# Substitutions in a nanobody against a bacterial nucleotidyltransferase

A phenylalanine on a short helix offers a binder both an aromatic ring to lean on and a backbone to pair with. It belongs to the target, a bacterial nucleotidyltransferase family protein, at a site that also holds other aromatic residues and several acidic ones.

Target sequence: MKTNHIKVKLPKQKIADFCRRHHIRKLAVFGSALREDFRPDSDLDVLVEFEPGRTPGLAFFGMEQELSELLGRKVDLNTPQFLSSYFRDQVLAEAEVQYAEP

Starting nanobody: QVQLVESGGGSVQAGGSLRLSCAASGSVSGEGGSGWYRQAPGKQRELVAAIRGPDEIIYADFVKGRFTISRDNAKNTVYLQMNSLKPEDTAVYYCKALLAERSPRPIAHTYWGQGTQVTVSS

Backbone model:
Amino acid sequence: MKTNHIKVKLPKQKIADFCRRHHIRKLAVFGSALREDFRPDSDLDVLVEFEPGRTPGLAFFGMEQELSELLGRKVDLNTPQFLSSYFRDQVLAEAEVQYAEP
Amino acid sequence: QVQLVESGGGSVQAGGSLRLSCAASGSVSGEGGSGWYRQAPGKQRELVAAIRGPDEIIYADFVKGRFTISRDNAKNTVYLQMNSLKPEDTAVYYCKALLAERSPRPIAHTYWGQGTQVTVSS
């Protein structure tokens, strides 16, 4: 089954393993990866929501590097708290979920 | 078209100060997280400082109170004030920001600047 929204194929099991290791309850893709103008050299905009009380400090930026290596492409990692309230609502509505805790 | 343009780099003697600016050019709406990273030759790019929402600022451990990140939302500009500079701070400094381009269907996207050289001599 092919996904008509995502312009890049992502390794779902590796993403799930990554999320479980880092206490991420939801991981989604947003930004240009969901549009017709996505390029092979485009960064991947990723949104993560952490389990309550598990939001990291500096380790967050290490996760960004780790996920980039795992996906073989530069990842720009974000949380909903990085976004203004209006902007956040728009991003959350458009994001394509790749992992969610059961 | 949105571009991030860094400025304020240059050469300075140890103990000196520099103020980096990162301005978003073009028409933008909304604003997410912003930050400064650096990369020395032969090393990986590393975080220097980040703004992670309205009130959260994070500094890398090596900063030790010497640098201050700030943002002027009216100018869409992020600053890095660097004091007490050391030769180890020599690197290309990059800014990063999550912005949405003004358009009929704006999409949030992470932008990186082209980098500005900081050189600290002993």
């Amino acid at each position: 089954m092919k996904t008509n929204h995502i312009k890049v194929k992502l390794p779902k099991q590796k993403i799930a393993d990554f999320c479980r290791r880092h206490h991420i309850r939801k991981l989604a893709v947003f930004g240009s990866a969901l549009r017709e103008d996505f390029r092979p050299d485009s960064d991947l905009d990723v949104l993560v929501e952490f389990e309550p009380g598990r939001t990291p400090g500096l380790a967050f930026f290490g996760m960004e590097q780790e996920l980039s290596e795992l996906l073989g492409r530069k990842v720009d990692l974000n949380t909903p708290q990085f976004l203004s309230s209006y902007f956040r609502d728009q991003v959350l509505a458009e994001a394509e979920v790749q992992y969610a805790e059961p | 078209q949105v571009q991030l343009v860094e400025s304020g780099g240059g050469s300075v003697q140890a103990g000196g100060s520099l103020r980096l600016s990162c301005a978003a050019s073009g028409s933008v709406s909304g604003e997410g997280g912003s930050g400064w990273y650096r990369q020395a030759p032969g090393k990986q790019r590393e975080l220097v400082a980040a703004i992670r929402g309205p009130d959260e600022i994070i500094y890398a451990d090596f900063v030790k109170g010497r640098f201050t990140i700030s943002r002027d939302n009216a100018k869409n500009t992020v600053y890095l004030q660097m004091n007490s500079l050391k030769p180890e701070d020599t690197a290309v400094y990059y800014c990063k920001a999550l912005l949405a381009e003004r358009s009929p269907r704006p999409i949030a996207h992470t932008y990186w600047g082209q980098g500005t050289q900081v050189t600290v001599s002993s």

All structures here are models, and every effect on binding is a prediction drawn from them, not a measurement. Residues are numbered sequentially along each chain, not by an antibody scheme. Each mutant is built on the parent, the best nanobody so far, and replaces it only by coming out ahead.

Mutant 1 is E31D+R52L+H109Y. Binder Glu31 pairs backbones with target Ser84, Arg52 touches the target's Pro56 backbone, Phe61 and Phe82, and His109 hydrogen-bonds to target Asp45. The combination is expected to help and becomes the parent. Asp31 hydrogen-bonds to target Ser84 and Ser85, Leu52 keeps both phenylalanines and pairs backbones with Phe82, and Tyr109 reaches target Ser32 and Asp37. Leucine plausibly suits the aromatic surface better than a charge, though credit is shared.

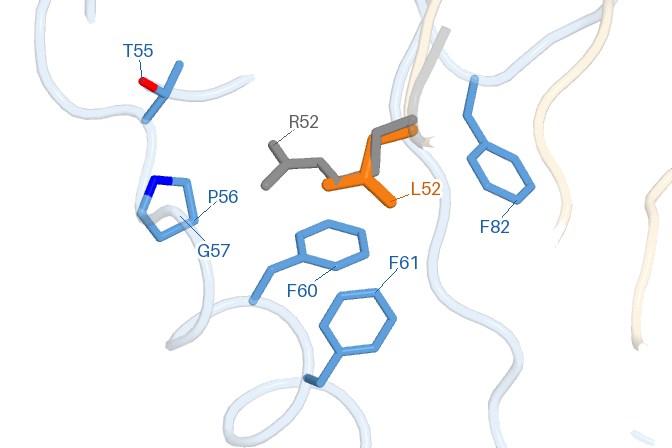
R52L near target Pro56, Phe61 and Phe82, with the old side chain gray, the new one orange and target residues blue. Only one of the repeated predictions is pictured each time, with dashes for its possible hydrogen bonds; the description keeps to bonds found in a majority of the models.

Mutant 2 is S34V+L98V. Binder Ser34 grazes target Phe82, while Leu98 rests on target Phe30 and Phe87. It comes out ahead in the prediction, and both substitutions are kept. Val34 remains peripheral, but Val98 adds target Phe82 and Leu83, and binder Tyr37 meets target Phe61. The compact valine may seat better in this hydrophobic cluster.

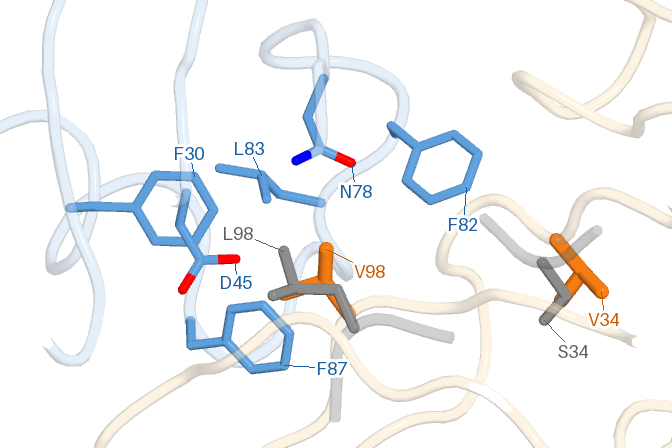
L98V and S34V with target Phe30, Phe82, Leu83 and Phe87.

Mutant 3 is A97F+R105N. Binder Ala97 has little contact with target Phe82, and Arg105 forms a salt bridge with target Glu94. The pair is expected to hurt badly, and the model cannot place the nanobody reliably. Asparagine removes the charge, and a ring at 97 could crowd the base of CDR3, but neither explanation is isolated.

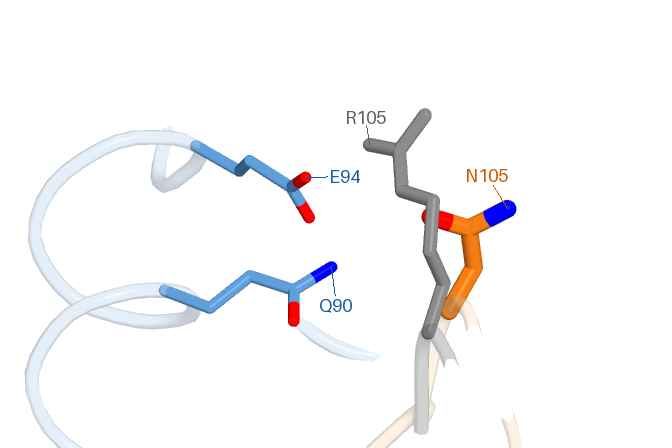
R105N with target Gln90 and Glu94.

Mutant 4 is G53Q+Y109S. Binder Gly53 has no lasting contact, whereas Tyr109 spreads over target Gly31, Ser32, Arg35 and Asp37. The prediction puts this mutant ahead, making it the parent. Gln53 lies against target Gln81 and pairs with its backbone. Ser109 retains Gly31 and Arg35, and binder Lys96 gains a hydrogen bond to target Asn78. The new CDR2 contact may outweigh what the tyrosine offered.

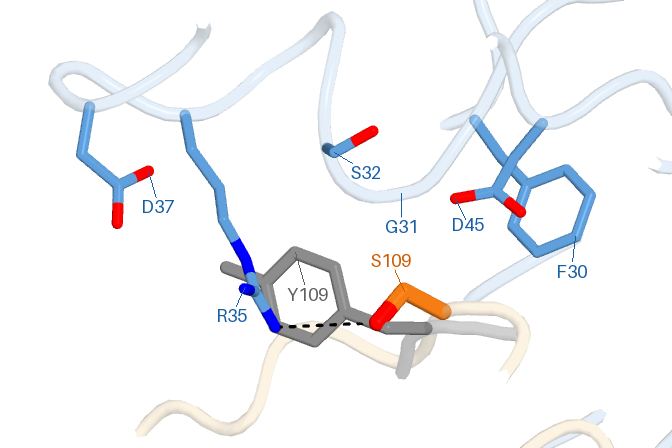
Y109S with target Gly31, Ser32, Arg35 and Asp37.

Mutant 5 is G35H+L52F. Binder Gly35 skims target Phe82, and Leu52 sits against target Gln81 and Phe82. This one falls behind in the prediction. His35 reaches target Phe61 and Phe82, but Phe52 gives up Gln81, and binder Lys96 loses its hydrogen bonds to the target's Leu77 backbone and Asn78. The added rings may displace their neighbors.

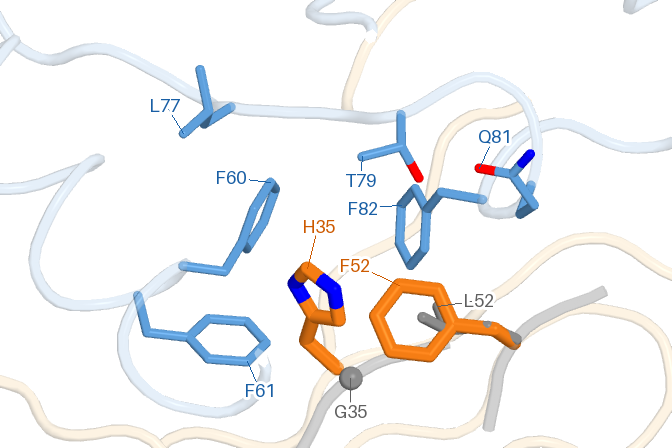
L52F and G35H with target Phe61, Leu77, Gln81 and Phe82.

Mutant 6 is D31F+T110P. Binder Asp31 hydrogen-bonds to target Ser84 and Ser85; Thr110 does so to target Asp45 and Asn78 while touching Asp76. A large loss is predicted. Phe31 only brushes Ser84, and Pro110 lies on target Phe30, Asp45 and Asp76 without hydrogen bonding. Proline has neither a hydroxyl nor a backbone NH, so both positions lose polar anchors, the likely cost.

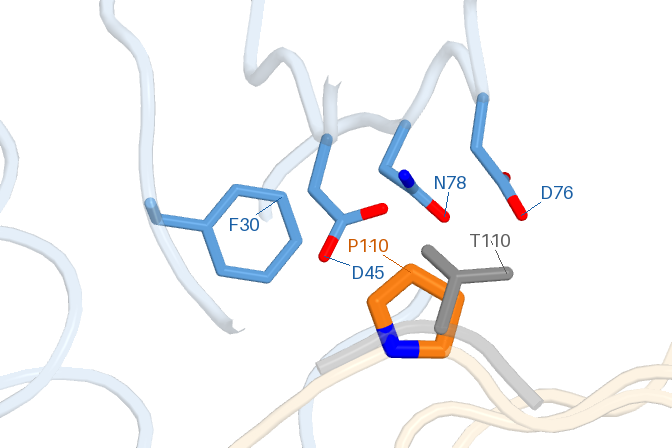
T110P with target Phe30, Asp45, Asp76 and Asn78.

Mutant 7 is G33R+I58L. Binder Gly33 pairs backbones with target Phe82, and Ile58 contacts target Leu58 and Phe61. The mutant comes out far behind in the prediction. The binder's new Leu58 keeps the same partners, and Arg33 keeps the pairing while adding packing on Phe61 and Phe82. However, binder Gln53 loses its backbone bond to target Gln81, and Lys96 its bonds to target Leu77 and Asn78, suggesting that arginine crowds the site.

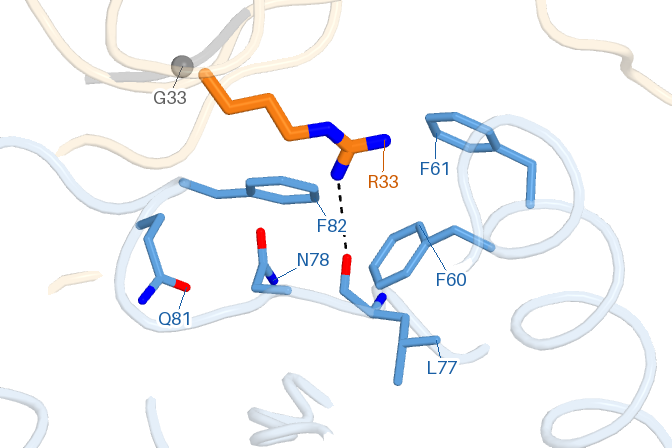
G33R with target Phe61, Asn78, Gln81 and Phe82.

Mutant 8 is S29W+K96I. Binder Ser29 touches target Tyr86 and bonds through its backbone to Ser84. Lys96 forms a salt bridge with target Glu64 and hydrogen-bonds to Leu77 and Asn78. These substitutions are expected to hurt severely, and no dependable complex emerges. Isoleucine cannot replace the lysine's polar contacts, though the bulky tryptophan may also contribute.

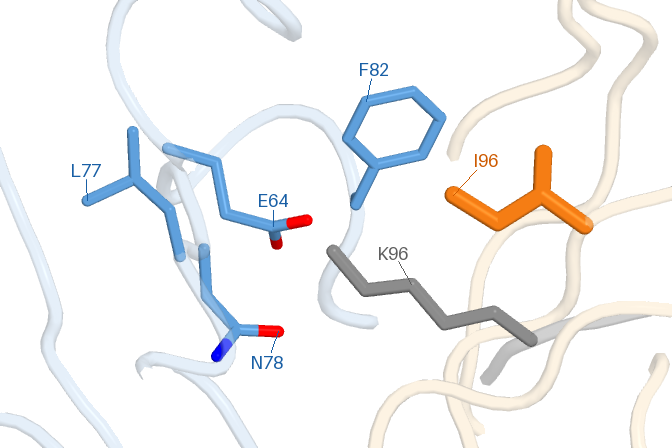
K96I with target Glu64, Leu77 and Asn78.

Mutant 9 is E56S+I58V+A100R. Binder Glu56 has no regular partner, Ile58 touches target Leu58 and Phe61, and Ala100 rests on target Phe87. The prediction places it behind the parent. Ser56 stays unengaged, and the shorter Val58 loses contact. Arg100 keeps Phe87 and hydrogen-bonds to target Gln90, but binder Pro106 loses its backbone bond there, so the apparent gain may only be an exchange.

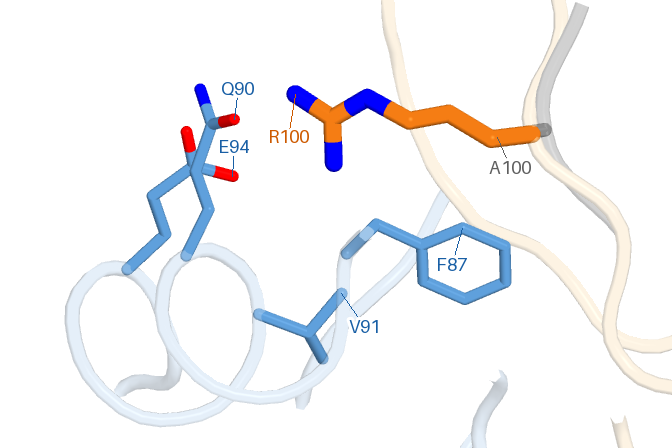
A100R with target Phe87, Gln90 and Glu94.

Mutant 10 is I107P+T110V. Binder Ile107 lies on target Gly31 and Arg35, bonding to the latter through its backbone, and Thr110 hydrogen-bonds to target Asp45 and Asn78. The pair is expected to hurt greatly. Pro107 merely grazes target Glu94. Val110 keeps the backbone bond to Asp45 but loses the side-chain bonds. Valine mimics threonine's shape, which points to the hydroxyl, although the proline could account for much of the loss.

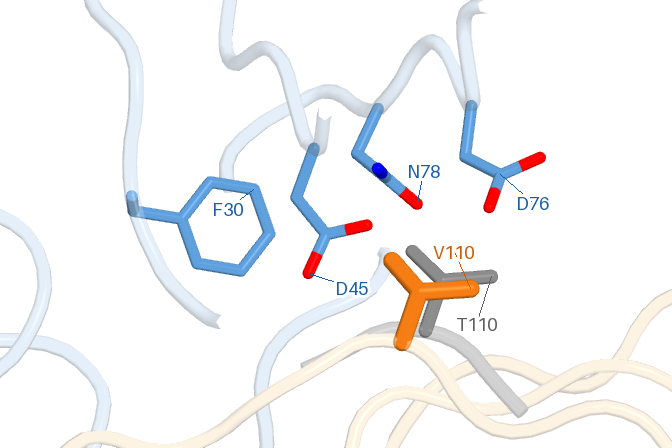
T110V with target Asp45, Asp76 and Asn78.

Mutant 11 is G32R+K96R. Binder Gly32 lightly touches target Phe82, Leu83 and Ser84, while Lys96 engages target Glu64, Leu77 and Asn78. It comes out about level in the prediction, so the parent stays. Arg32 settles against Ser84, and Arg96 reproduces the lysine's contacts. Either long, positive side chain appears to serve at 96.

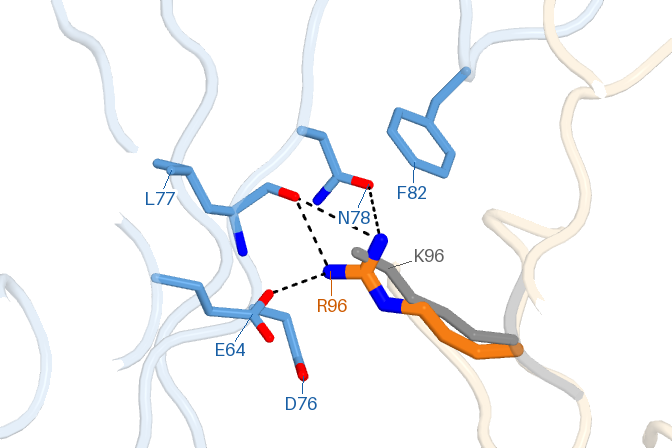
K96R with target Glu64, Leu77 and Asn78.

Mutant 12 is G33P+T110I. Binder Gly33 supplies a backbone bond to target Phe82, and Thr110 supplies hydrogen bonds to target Asp45 and Asn78. It trails far behind in the prediction, with no trustworthy binding arrangement. Proline could disrupt the backbone pairing and isoleucine has no hydroxyl, so either might be responsible.

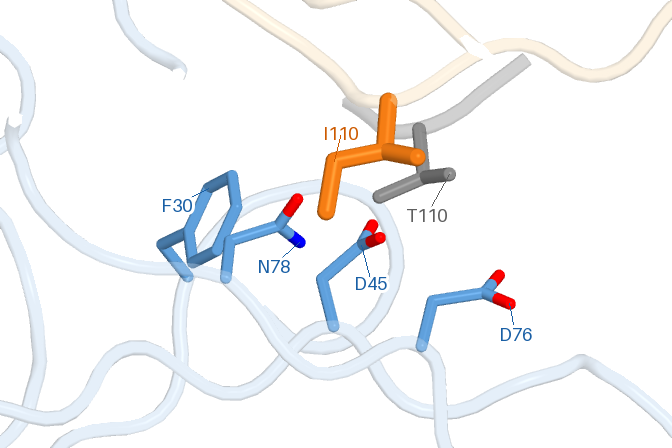
T110I laid onto the parent's pose, with target Asp45, Asp76 and Asn78.

Mutant 13 is I107H+T110H. Binder Ile107 covers target Gly31 and Arg35, and Thr110 sits among target Asp45, Asp76 and Asn78. The histidines are expected to hurt a great deal, and the nanobody's placement becomes uncertain. Histidine can hydrogen-bond, so polarity alone may not suffice at 110 without threonine's small size. The change at 107 clouds that inference.

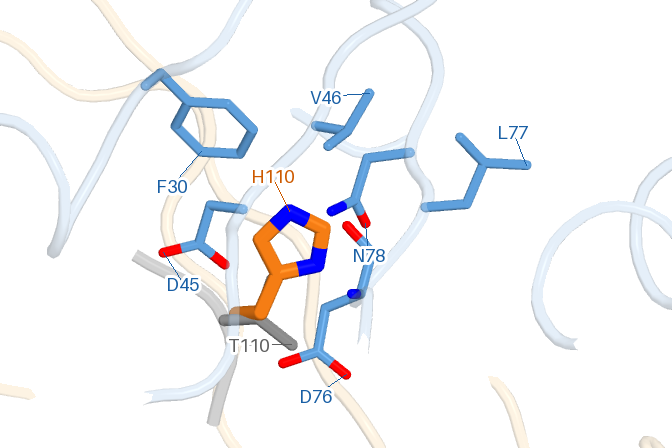
T110H laid onto the parent's pose, with target Asp45, Asp76 and Asn78.

Mutant 14 is L52I+L99I. Binder Leu52 contacts target Gln81 and Phe82, while Leu99 just reaches target Phe87. The mutant comes out behind in the prediction. Both isoleucines keep those partners, though elsewhere binder Val28 leaves target Tyr86 and Ser109 leaves target Gly31. The local contacts do not explain the result.

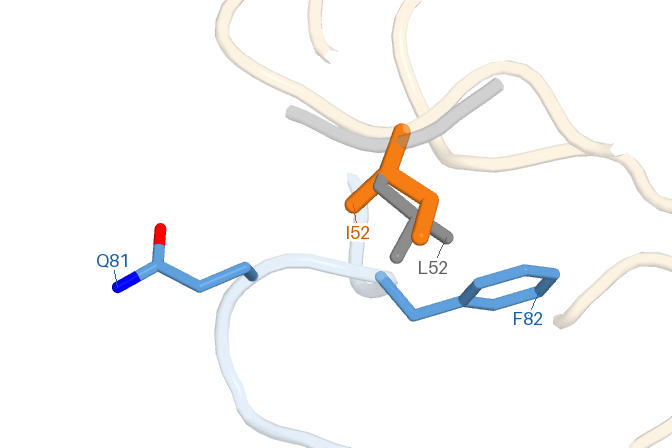
L52I with target Gln81 and Phe82.

Mutant 15 is S29L+L52K. Binder Ser29 engages target Ser84 and Tyr86, and Leu52 leans on target Gln81 and Phe82. The expected harm is large, and the nanobody shifts position. Leu29 has no stable contact, Lys52 retains only Phe82, and binder Gln53 comes away from Gln81. A charge beside the aromatic patch, the lost serine contacts or both may be the cause.

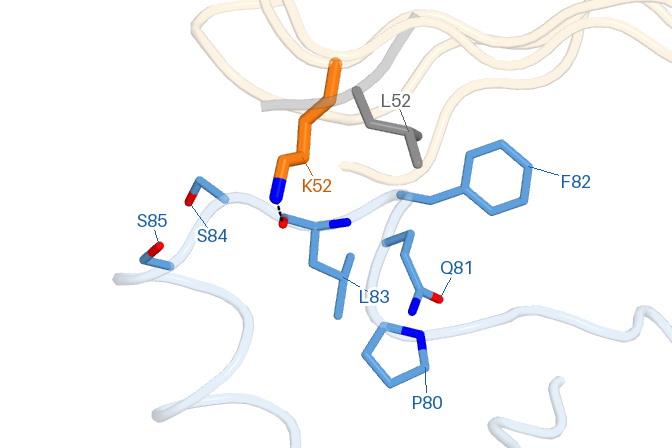
L52K, with the parent laid onto the new pose, near target Gln81, Phe82 and Ser84.

Mutant 16 is G32S+A100G. Binder Gly32 skirts target Phe82, Leu83 and Ser84, and Ala100 touches target Phe87. The pair is expected to make little difference and is not adopted. Ser32 stays marginal, Gly100 largely lets go of Phe87, and binder Arg105 regains a salt bridge with target Glu94. Neither substituted position seems to carry much of the interface.

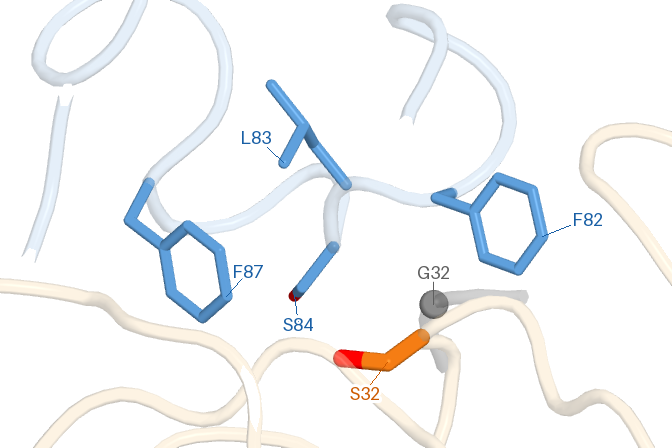
G32S with target Phe82, Leu83, Ser84 and Phe87.

Mutant 17, D31E+V98L, restores two starting residues. Binder Asp31 hydrogen-bonds to target Ser84 and Ser85, and Val98 nestles against target Phe30, Leu83 and Phe87. The prediction leaves it far behind. Leu98 keeps those partners and adds target Phe82, but Glu31 only grazes Ser84 and Phe87. Since the charge is unchanged, aspartate's shorter reach probably matters, though leucine's bulk may too.

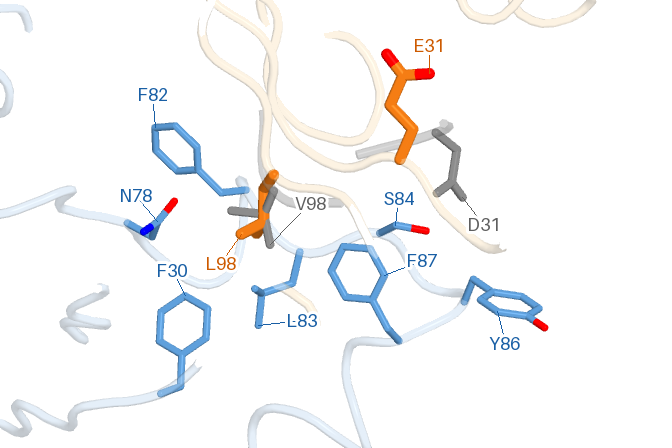
V98L and D31E with target Phe30, Leu83, Ser84 and Phe87.

Mutant 18 is E56S+A100R+S103A. Binder Glu56 and Ser103 lack persistent contacts, and Ala100 lies on target Phe87. The set is expected to hurt. Ser56 and Ala103 remain unengaged, while Arg100 again bonds to target Gln90 as binder Pro106 lets go. The repeat casts suspicion on arginine, but E56S accompanies it both times.

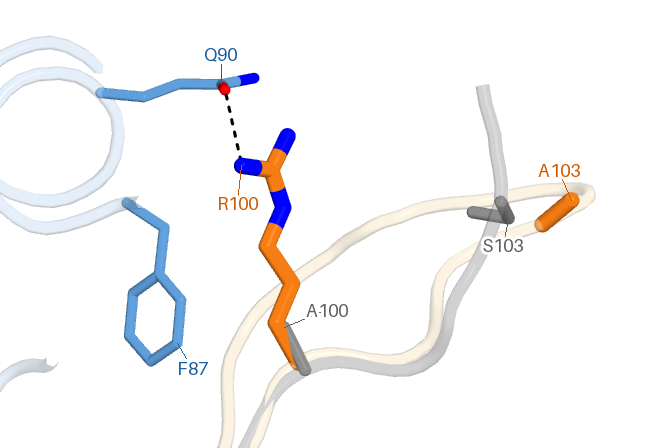
A100R and S103A with target Phe87 and Gln90.

Mutant 19 is G33W+L52D. Binder Gly33 pairs with the backbone of target Phe82, and Leu52 covers target Gln81 and Phe82. It lands far behind in the prediction. Trp33 keeps the pairing and meets target Phe61 and Phe82, but Asp52 loses contact, binder Gln53 leaves Gln81 and Tyr37 leaves Phe61. Crowding at 33 and a carboxylate beside an aromatic surface are both plausible causes.

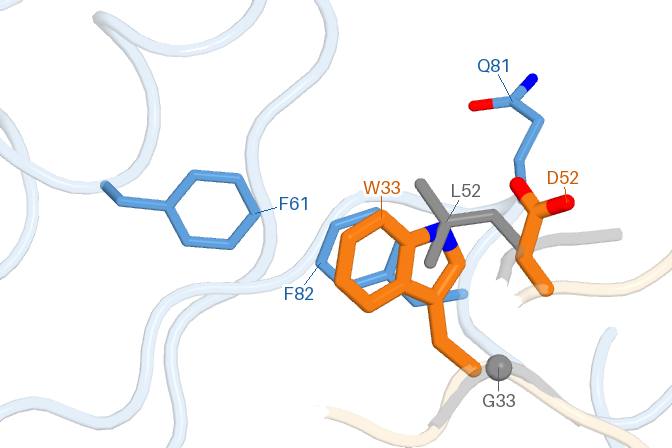
G33W and L52D with target Phe61, Gln81 and Phe82.

The best design overall is mutant 4, which differs from the start by E31D+S34V+R52L+G53Q+L98V+H109S. It comes out far ahead of the start in the prediction, with a confidently modeled interface.

Final nanobody: QVQLVESGGGSVQAGGSLRLSCAASGSVSGDGGVGWYRQAPGKQRELVAAILQPDEIIYADFVKGRFTISRDNAKNTVYLQMNSLKPEDTAVYYCKAVLAERSPRPIASTYWGQGTQVTVSS

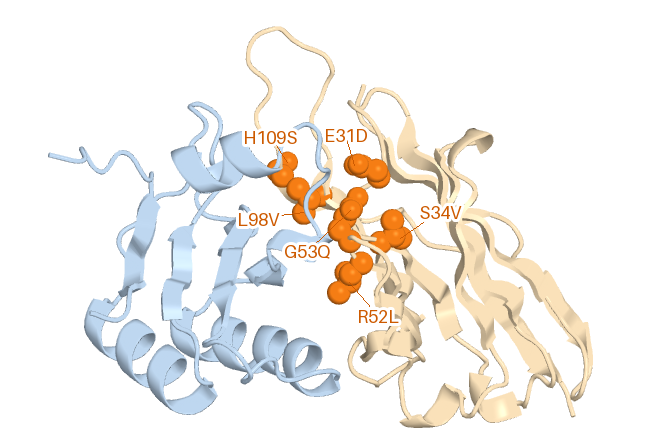
The final complex, with the target pale blue, the binder pale orange and side chains that differ from the start as orange spheres.

Although paired substitutions leave individual credit uncertain, the predictions favor modest hydrophobic side chains against the target's aromatic patches. Binder Leu52 covers target Phe82, binder Ile58 joins framework Tyr37 and Leu47 on target Phe61, and binder Val98 fits among target Phe30, Leu83 and Phe87. Binder Gly33 and Gln53 add backbone pairing with target Phe82 and Gln81.

Around these patches, the predictions favor closely fitted polar groups: aspartate at binder position 31 for target Ser84 and Ser85, lysine or arginine at 96 for target Glu64, Leu77 and Asn78, and threonine at 110 for target Asp45 and Asn78. Binder Ser29 holds target Ser84 and Tyr86, while Ile107 and Ser109 hold target Gly31 and Arg35. Position 32 appears tolerant.

The predictions argue against bulk at binder positions 29, 33 and 35, charge at 52, proline at 33, 107 or 110, and removing the polar groups at 31, 96 or 110. An extra contact is not expected to help if it displaces those that neighboring residues already make.